The target was a CBS domain-containing protein from an unclassified Mesorhizobium.

Target sequence: MVTNVISAPPGASIADIVNLMMQHRINNVPIVDRERVVGIVTRTDLLRVLIRTTSKQGTTPPDDDLIRKAILAELQGQSWGGGDLIDVRVSDGVVELTGAIVDERQRKAAIVAAENVAGVGQVKDSLFLGTDPLSVRMVS

Starting minibinder sequence: SNEELELIRLLAALIFSDDEKADAFAEKFSKVKDIEGLEKFADEFEEKLDNDDEEEVYEFAMESLDELA

Predicted complex (target, then binder):
Amino acid sequence: MVTNVISAPPGASIADIVNLMMQHRINNVPIVDRERVVGIVTRTDLLRVLIRTTSKQGTTPPDDDLIRKAILAELQGQSWGGGDLIDVRVSDGVVELTGAIVDERQRKAAIVAAENVAGVGQVKDSLFLGTDPLSVRMVS
Amino acid sequence: SNEELELIRLLAALIFSDDEKADAFAEKFSKVKDIEGLEKFADEFEEKLDNDDEEEVYEFAMESLDELA
């Protein structure tokens, strides 16, 4: 049994976080960057990510798919961690960003990345922040 | 995909200590195609996880997923 606080780095994948929760029988995993807790990921956060990433647009117009891929490329080009937890959905030029972030700067960066892609008309921000230890977790 | 199914099974094992319940939840969850319904389920499920015991959580989840399947 590990007696230390169990944590994950900002770039941890969903699978990495799930495995930590399994191994240590914990319901949430702090995200730690250079000895500082920058967020917390819970079981329901992961469940919501899985629901949204398994979502398939039925017949996606080719232009929307190109926009989606371009936004994903922009996000993957960012040097901040956690981009793997963000999903992008595009319908008629309207972009919805869903998934988990661990830093509010990632929220702004993701929105700007989406807005910079040609053909984007509107960006909906459906990102959720893992619990910041300095912020009240919005649960309930 | 196979990777998504594995993650669903792992999450189910995190939620339910009983292997049989975890397996049943994962199987039913993975078969639901109604994404809007699943998002509503997730909101209610989060409330149940916070307030109800594991058996009540399991019964709620299975009934909800049956209706969505």

Every structure and outcome that follows was predicted by a structural model, and none was verified by experiment.

We began with E46D, in the binder's third helix, and the calculation rated it about level with the starting design. Glu46 had rested against the target's Thr44 and formed a salt bridge with its Arg48. The shorter aspartate gave up that bridge but added a hydrogen bond to Thr44, perhaps an even trade. The starting sequence remained the working design.

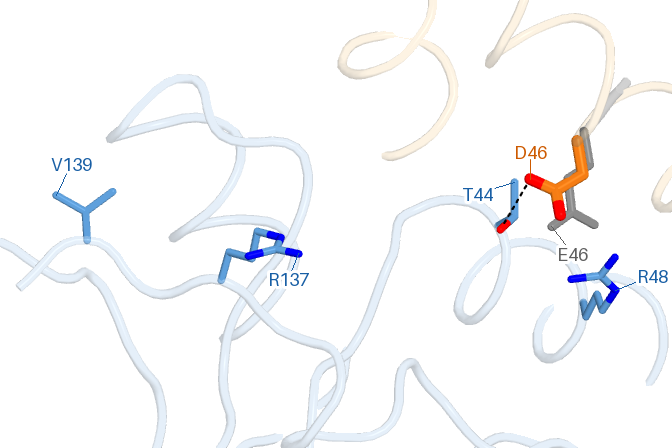
E46D is shown with the old side chain in gray, the new one in orange, and target residues including Thr44 and Arg48 in blue. Dashes in these pictures mark polar contacts in a single prediction; the discussion ignores those that don't recur across predictions.

The candidate E4V+I8R, in the first helix, also made no appreciable difference and was set aside. Glu4 had lain against the target's Thr54, whereas valine only grazed Leu50, Thr53 and Thr54. Binder position 8 stayed on the fringe of the interface, whether it held isoleucine or arginine.

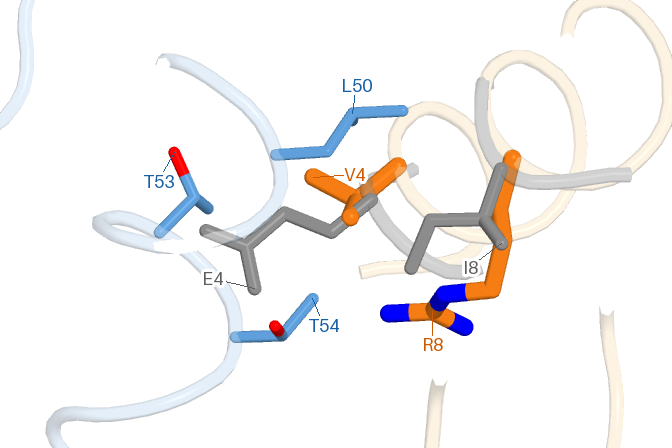
E4V+I8R is seen near the target's Leu50, Thr53 and Thr54, with the old binder laid onto the new pose.

E4I was favored by the calculation and became the working design. Where glutamate had met the target's Thr54, isoleucine settled against the neighboring Thr53. A nonpolar side chain may suit the methyl groups of these threonines, and the smaller valine may have lacked the reach, although it had not been tested alone.

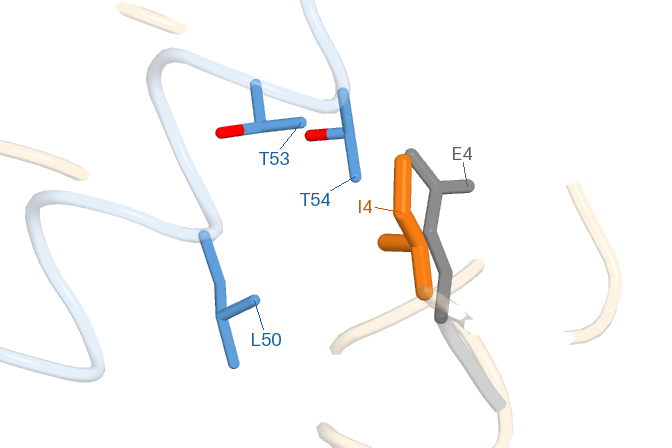
E4I appears beside the target's Leu50, Thr53 and Thr54.

With L38K, in the third helix, the score hardly moved, so the binder kept Leu38. Both side chains leaned on the target's Ile51. Lysine carries its charge at the end of a long hydrocarbon stem, which presumably stood in for leucine.

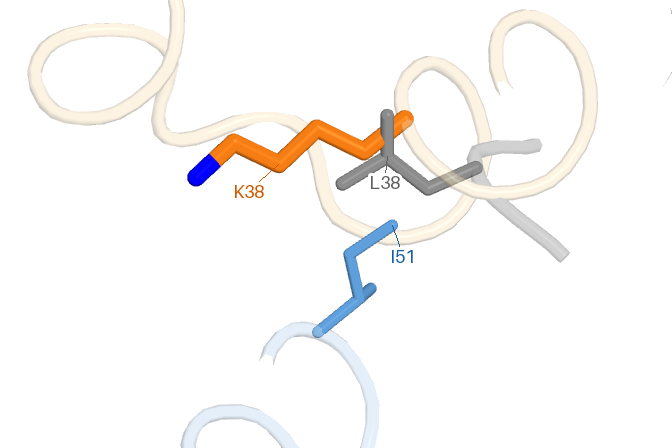
L38K is shown next to the target's Ile51.

L10V+L38I was inferior by the score and was dropped. Val10 retained leucine's contacts with the target's Val18 and Met22, while Ile38 still met Ile51 and also reached Ser55. However, the binder shifted, and its Phe29 lost contact with the target's Leu47. Both new side chains branch close to the backbone, which can be awkward in a helix, but neither could be blamed individually.

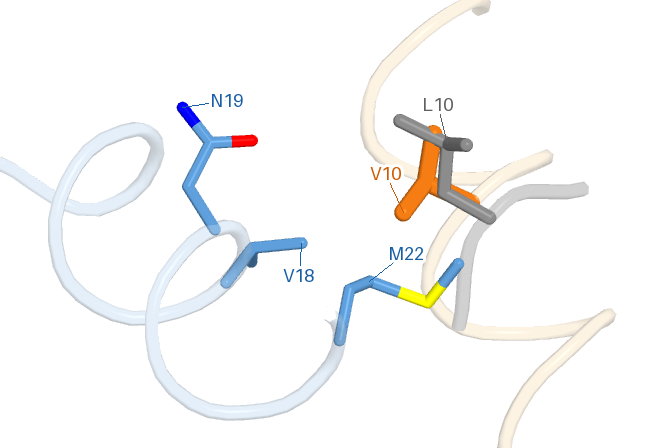
L10V is drawn with the target's Val18, Asn19 and Met22.

Next came L10K+E39L+E46D, which was predicted to stabilize the complex. Lys10 preserved the packing against the target's Val18 and Met22 and added a hydrogen bond to Asn19. Leu39 exchanged glutamate's salt bridge with the target's Arg52 for packing along Arg48, Ile51 and Arg52. Asp46 hydrogen-bonded to the target's Thr44, this time keeping the bridge to Arg48. Since E46D alone had been neutral, the benefit probably involved the other mutations or the combination. All three entered the working design.

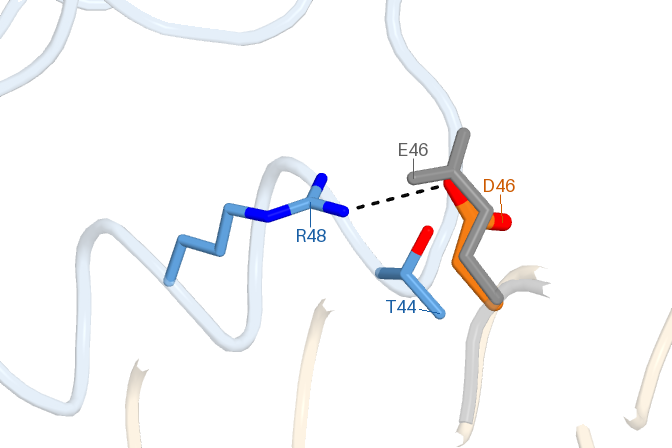
E46D is viewed with the target's Thr44 and Arg48, the old binder superimposed on the new pose.

The calculation disfavored L38I+D46V, and it was not kept. Ile38 touched the target's Ile51 as leucine had. Val46 still lay against the target's Thr44 and Arg48 but could offer neither aspartate's hydrogen bond nor its salt bridge. Elsewhere, the binder's Ile8 and Ala42 gained contacts while its Leu14 and Phe29 lost some. The missing polar interactions were a plausible cost, though L38I may have contributed.

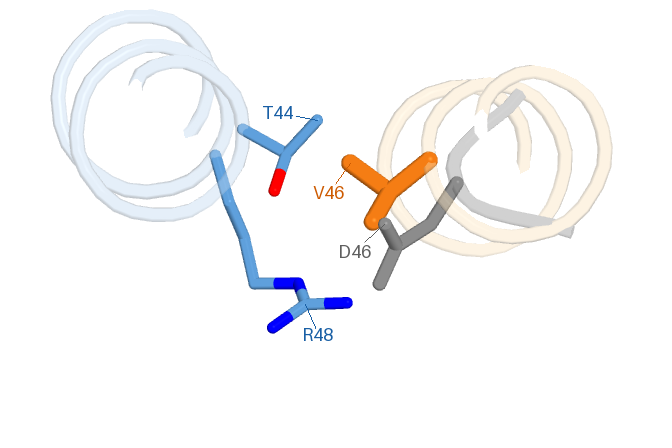
D46V is shown by the target's Thr44 and Arg48, with the old binder overlaid on the new pose.

I4T+L14E+F25R was predicted to destabilize the complex severely. In the working design, Ile4 had contacted the target's Thr54, Leu14 had nestled against Met21 and Met22, and Phe25 had just brushed Leu47. The model could not place this candidate reliably, so there were no new contacts to interpret. Putting a carboxylate beside the methionines might have been costly, as might disturbing the binder's second helix with Arg25. None of the mutations went forward.

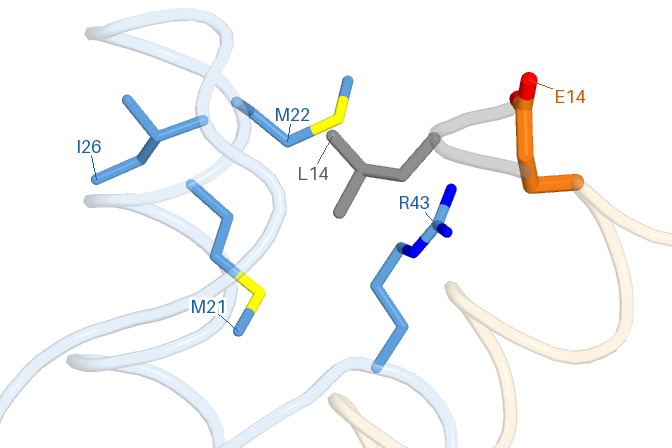
L14E is placed on the earlier design's pose, among the target's Met21, Met22, Ile26 and Arg43.

I8F+L39E+D46E proved inferior by the score, leaving the working design unchanged. Phe8 reached the target's Leu47, Leu50 and Thr54, where isoleucine had scarcely touched Leu50. The other mutations restored the original glutamates: Glu46 made the same kinds of contact as aspartate, and Glu39 traded leucine's packing for the old bridge to the target's Arg52. This hinted that Leu39 was useful, although the bulky Phe8 could also have been a liability.

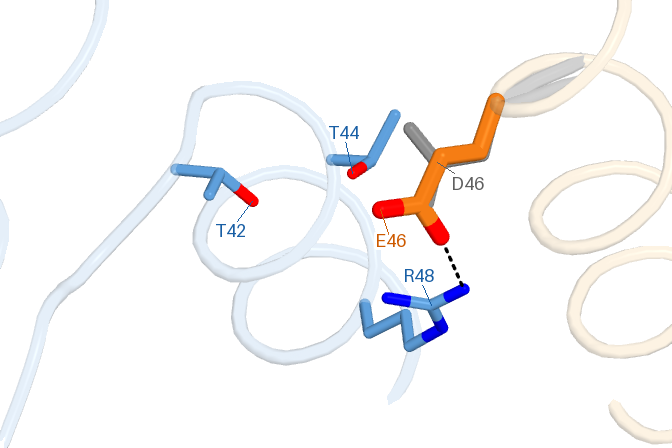
D46E appears with the target's Thr42, Thr44 and Arg48, the old binder laid onto the new pose.

The single mutation L7N was disfavored by the calculation and discarded. From the first helix, Leu7 had spanned the target's Ala15, Val18 and Leu50, but asparagine held on to Leu50 alone. A shorter, polar side chain seemed poorly suited to covering this greasy patch.

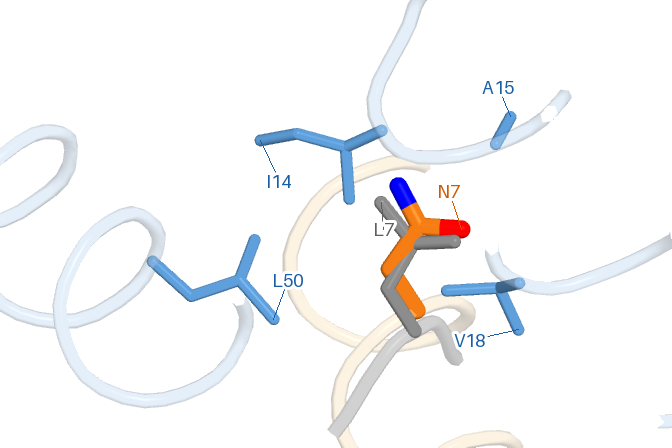
L7N is seen among the target's Ile14, Ala15, Val18 and Leu50.

L11S+L38I+D43T was far inferior by the score and was likewise discarded. The binder's Leu11 had sat among the target's Val18, Leu46 and Leu47, its Leu38 against Ile51, and its Asp43 in a salt bridge with Arg48. No dependable arrangement emerged for the mutant. Serine would be expected to leave a hydrophobic site underfilled, and threonine cannot supply a negative charge, but the effects of the three mutations could not be separated.

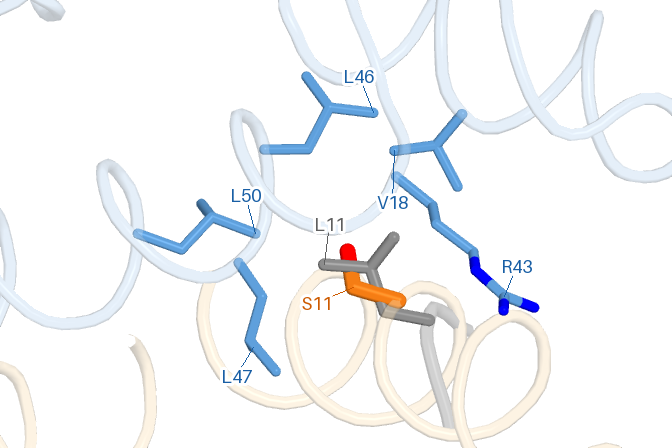
L11S is drawn with the target's Val18, Arg43, Leu46, Leu47 and Leu50.

For F45Y, in the third helix, the prediction was a large destabilization, so Phe45 stayed. Both rings rested on the target's Leu47, and the contacts therefore did not explain the result. Tyrosine adds only a hydroxyl, which may have been crowded or buried without a hydrogen-bonding partner.

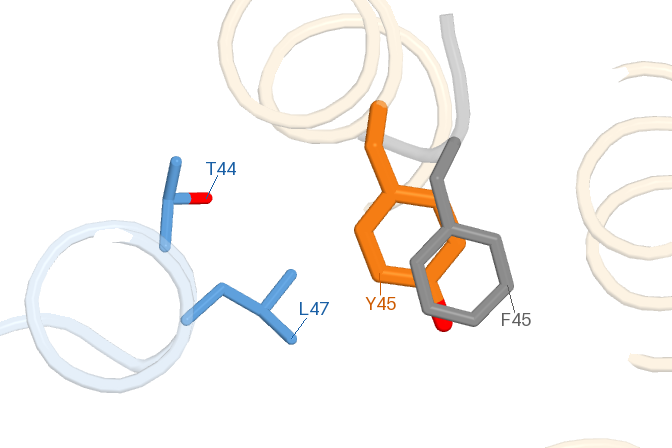
F45Y is shown beside the target's Thr44 and Leu47.

The calculation strongly disfavored L7Q+I15V, and neither mutation was retained. Gln7 kept leucine's contacts with the target's Ala15 and Leu50 but lost Val18, while Val15 met the target's Arg43 as isoleucine had. Together with L7N, this suggested that binder position 7 needed a hydrophobic residue, though I15V may have added to the penalty.

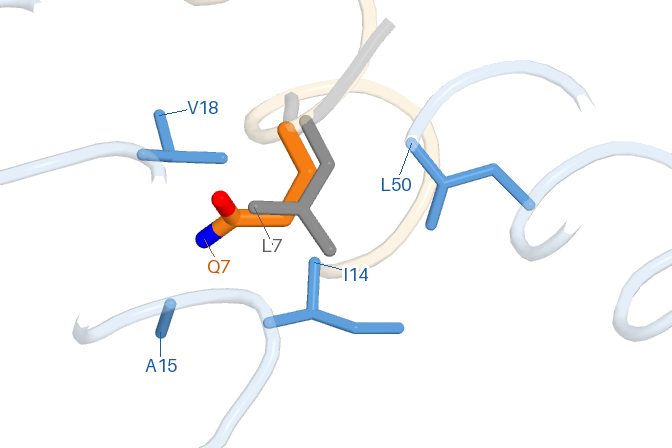
L7Q appears amid the target's Ile14, Ala15, Val18 and Leu50.

A42V, in the third helix, was superior by the score and joined the working design. Alanine had been almost out of reach of the target's Arg48 and Ile51, whereas valine packed against Thr44 and Arg48. Its extra methyl groups probably filled a small gap between the binder and target helices.

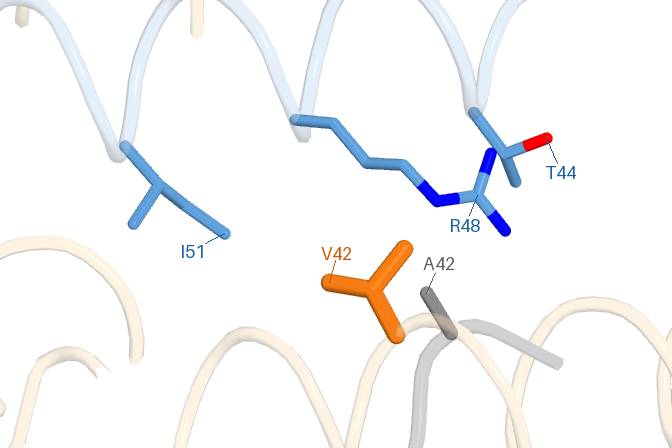
A42V is viewed with the target's Thr44, Arg48 and Ile51.

L14R+F45L was favored by the calculation, and both mutations were carried forward. Arg14 preserved leucine's packing against the target's Met21, Met22 and Arg43, along with the backbone hydrogen bond to Arg43. It also hydrogen-bonded to the target's Asn27 and to the backbone of Met21, Arg25 and Ile26. Arginine is a versatile hydrogen-bond donor, and this network may have outweighed repulsion from the nearby Arg25.

Meanwhile, the binder's Leu45 only skimmed the target's Leu47, where phenylalanine had packed, and its Val42 picked up a contact with that residue. Arg14 offered the more obvious explanation, but neither mutation was tested alone.

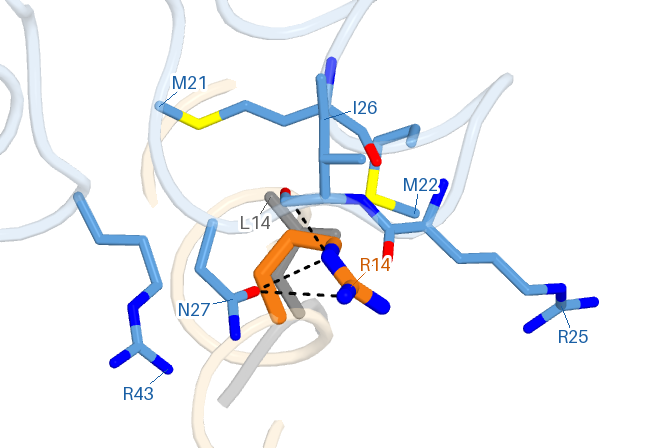
L14R is shown among the target's Met21, Met22, Arg25, Ile26, Asn27 and Arg43.

L49R, in the third helix, was predicted to destabilize the complex greatly and was rejected. Leu49 had lain along the target's Arg43. Arginine maintained that contact but brought positive charges together, and unlike Arg14 it gained no hydrogen bonds to the target. Uncompensated repulsion was the likely cause.

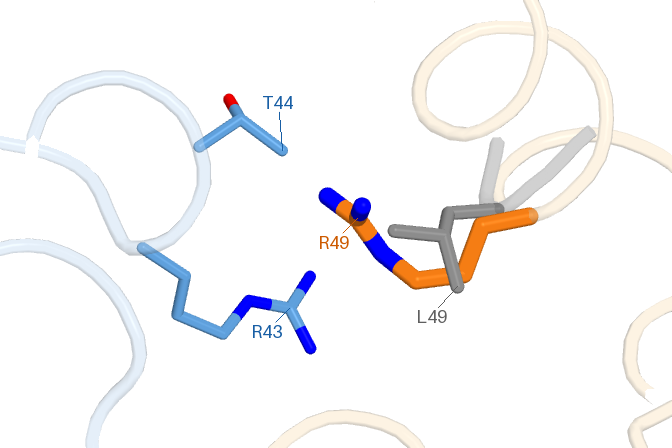
L49R is seen near the target's Arg43 and Thr44, with the old binder superimposed on the new pose.

The best design overall thus carried E4I+L10K+L14R+E39L+A42V+F45L+E46D. It was far superior to the start by the score, and its interface was modelled with confidence.

Final sequence: SNEILELIRKLAARIFSDDEKADAFAEKFSKVKDIEGLLKFVDELDEKLDNDDEEEVYEFAMESLDELA

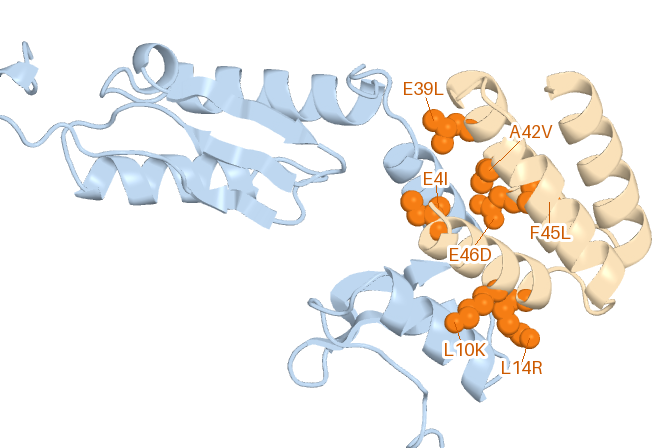
The whole final complex is shown with the target in pale blue, the binder in pale orange, and the side chains that differ from the start as orange spheres.

So what did this target want from a binder? On the binder's first helix, the predictions favored leucines at positions 7 and 11, covering the hydrophobic surface formed by the target's Ala15, Val18, Leu46, Leu47 and Leu50, with Ile4 at the edge. The evidence was most direct for positions 4 and 7. At binder positions 10 and 14, the favored candidates carried lysine and arginine, whose long stems could pack near the target's Met22 while their tips made hydrogen bonds.

On the third helix, the predictions favored nonpolar side chains along the target's Leu47, Arg48 and Ile51: valine at 42 and probably leucine at 39, supported by Ile35, Leu38 and the second helix's Phe29. The binder's acidic residues at 43 and 46 paired with the target's Arg48, and either aspartate or glutamate served at 46.

The predictions argued against polar replacements for the binder's Leu7, tyrosine at 45 and arginine at 49. Serine at 11, glutamate at 14, isoleucine at 38 and removal of either acid were also suspect, though seen only in combinations. Overall, the calculation favored keeping the hydrophobic center covered and placing charged groups where they found a salt bridge or hydrogen bonds.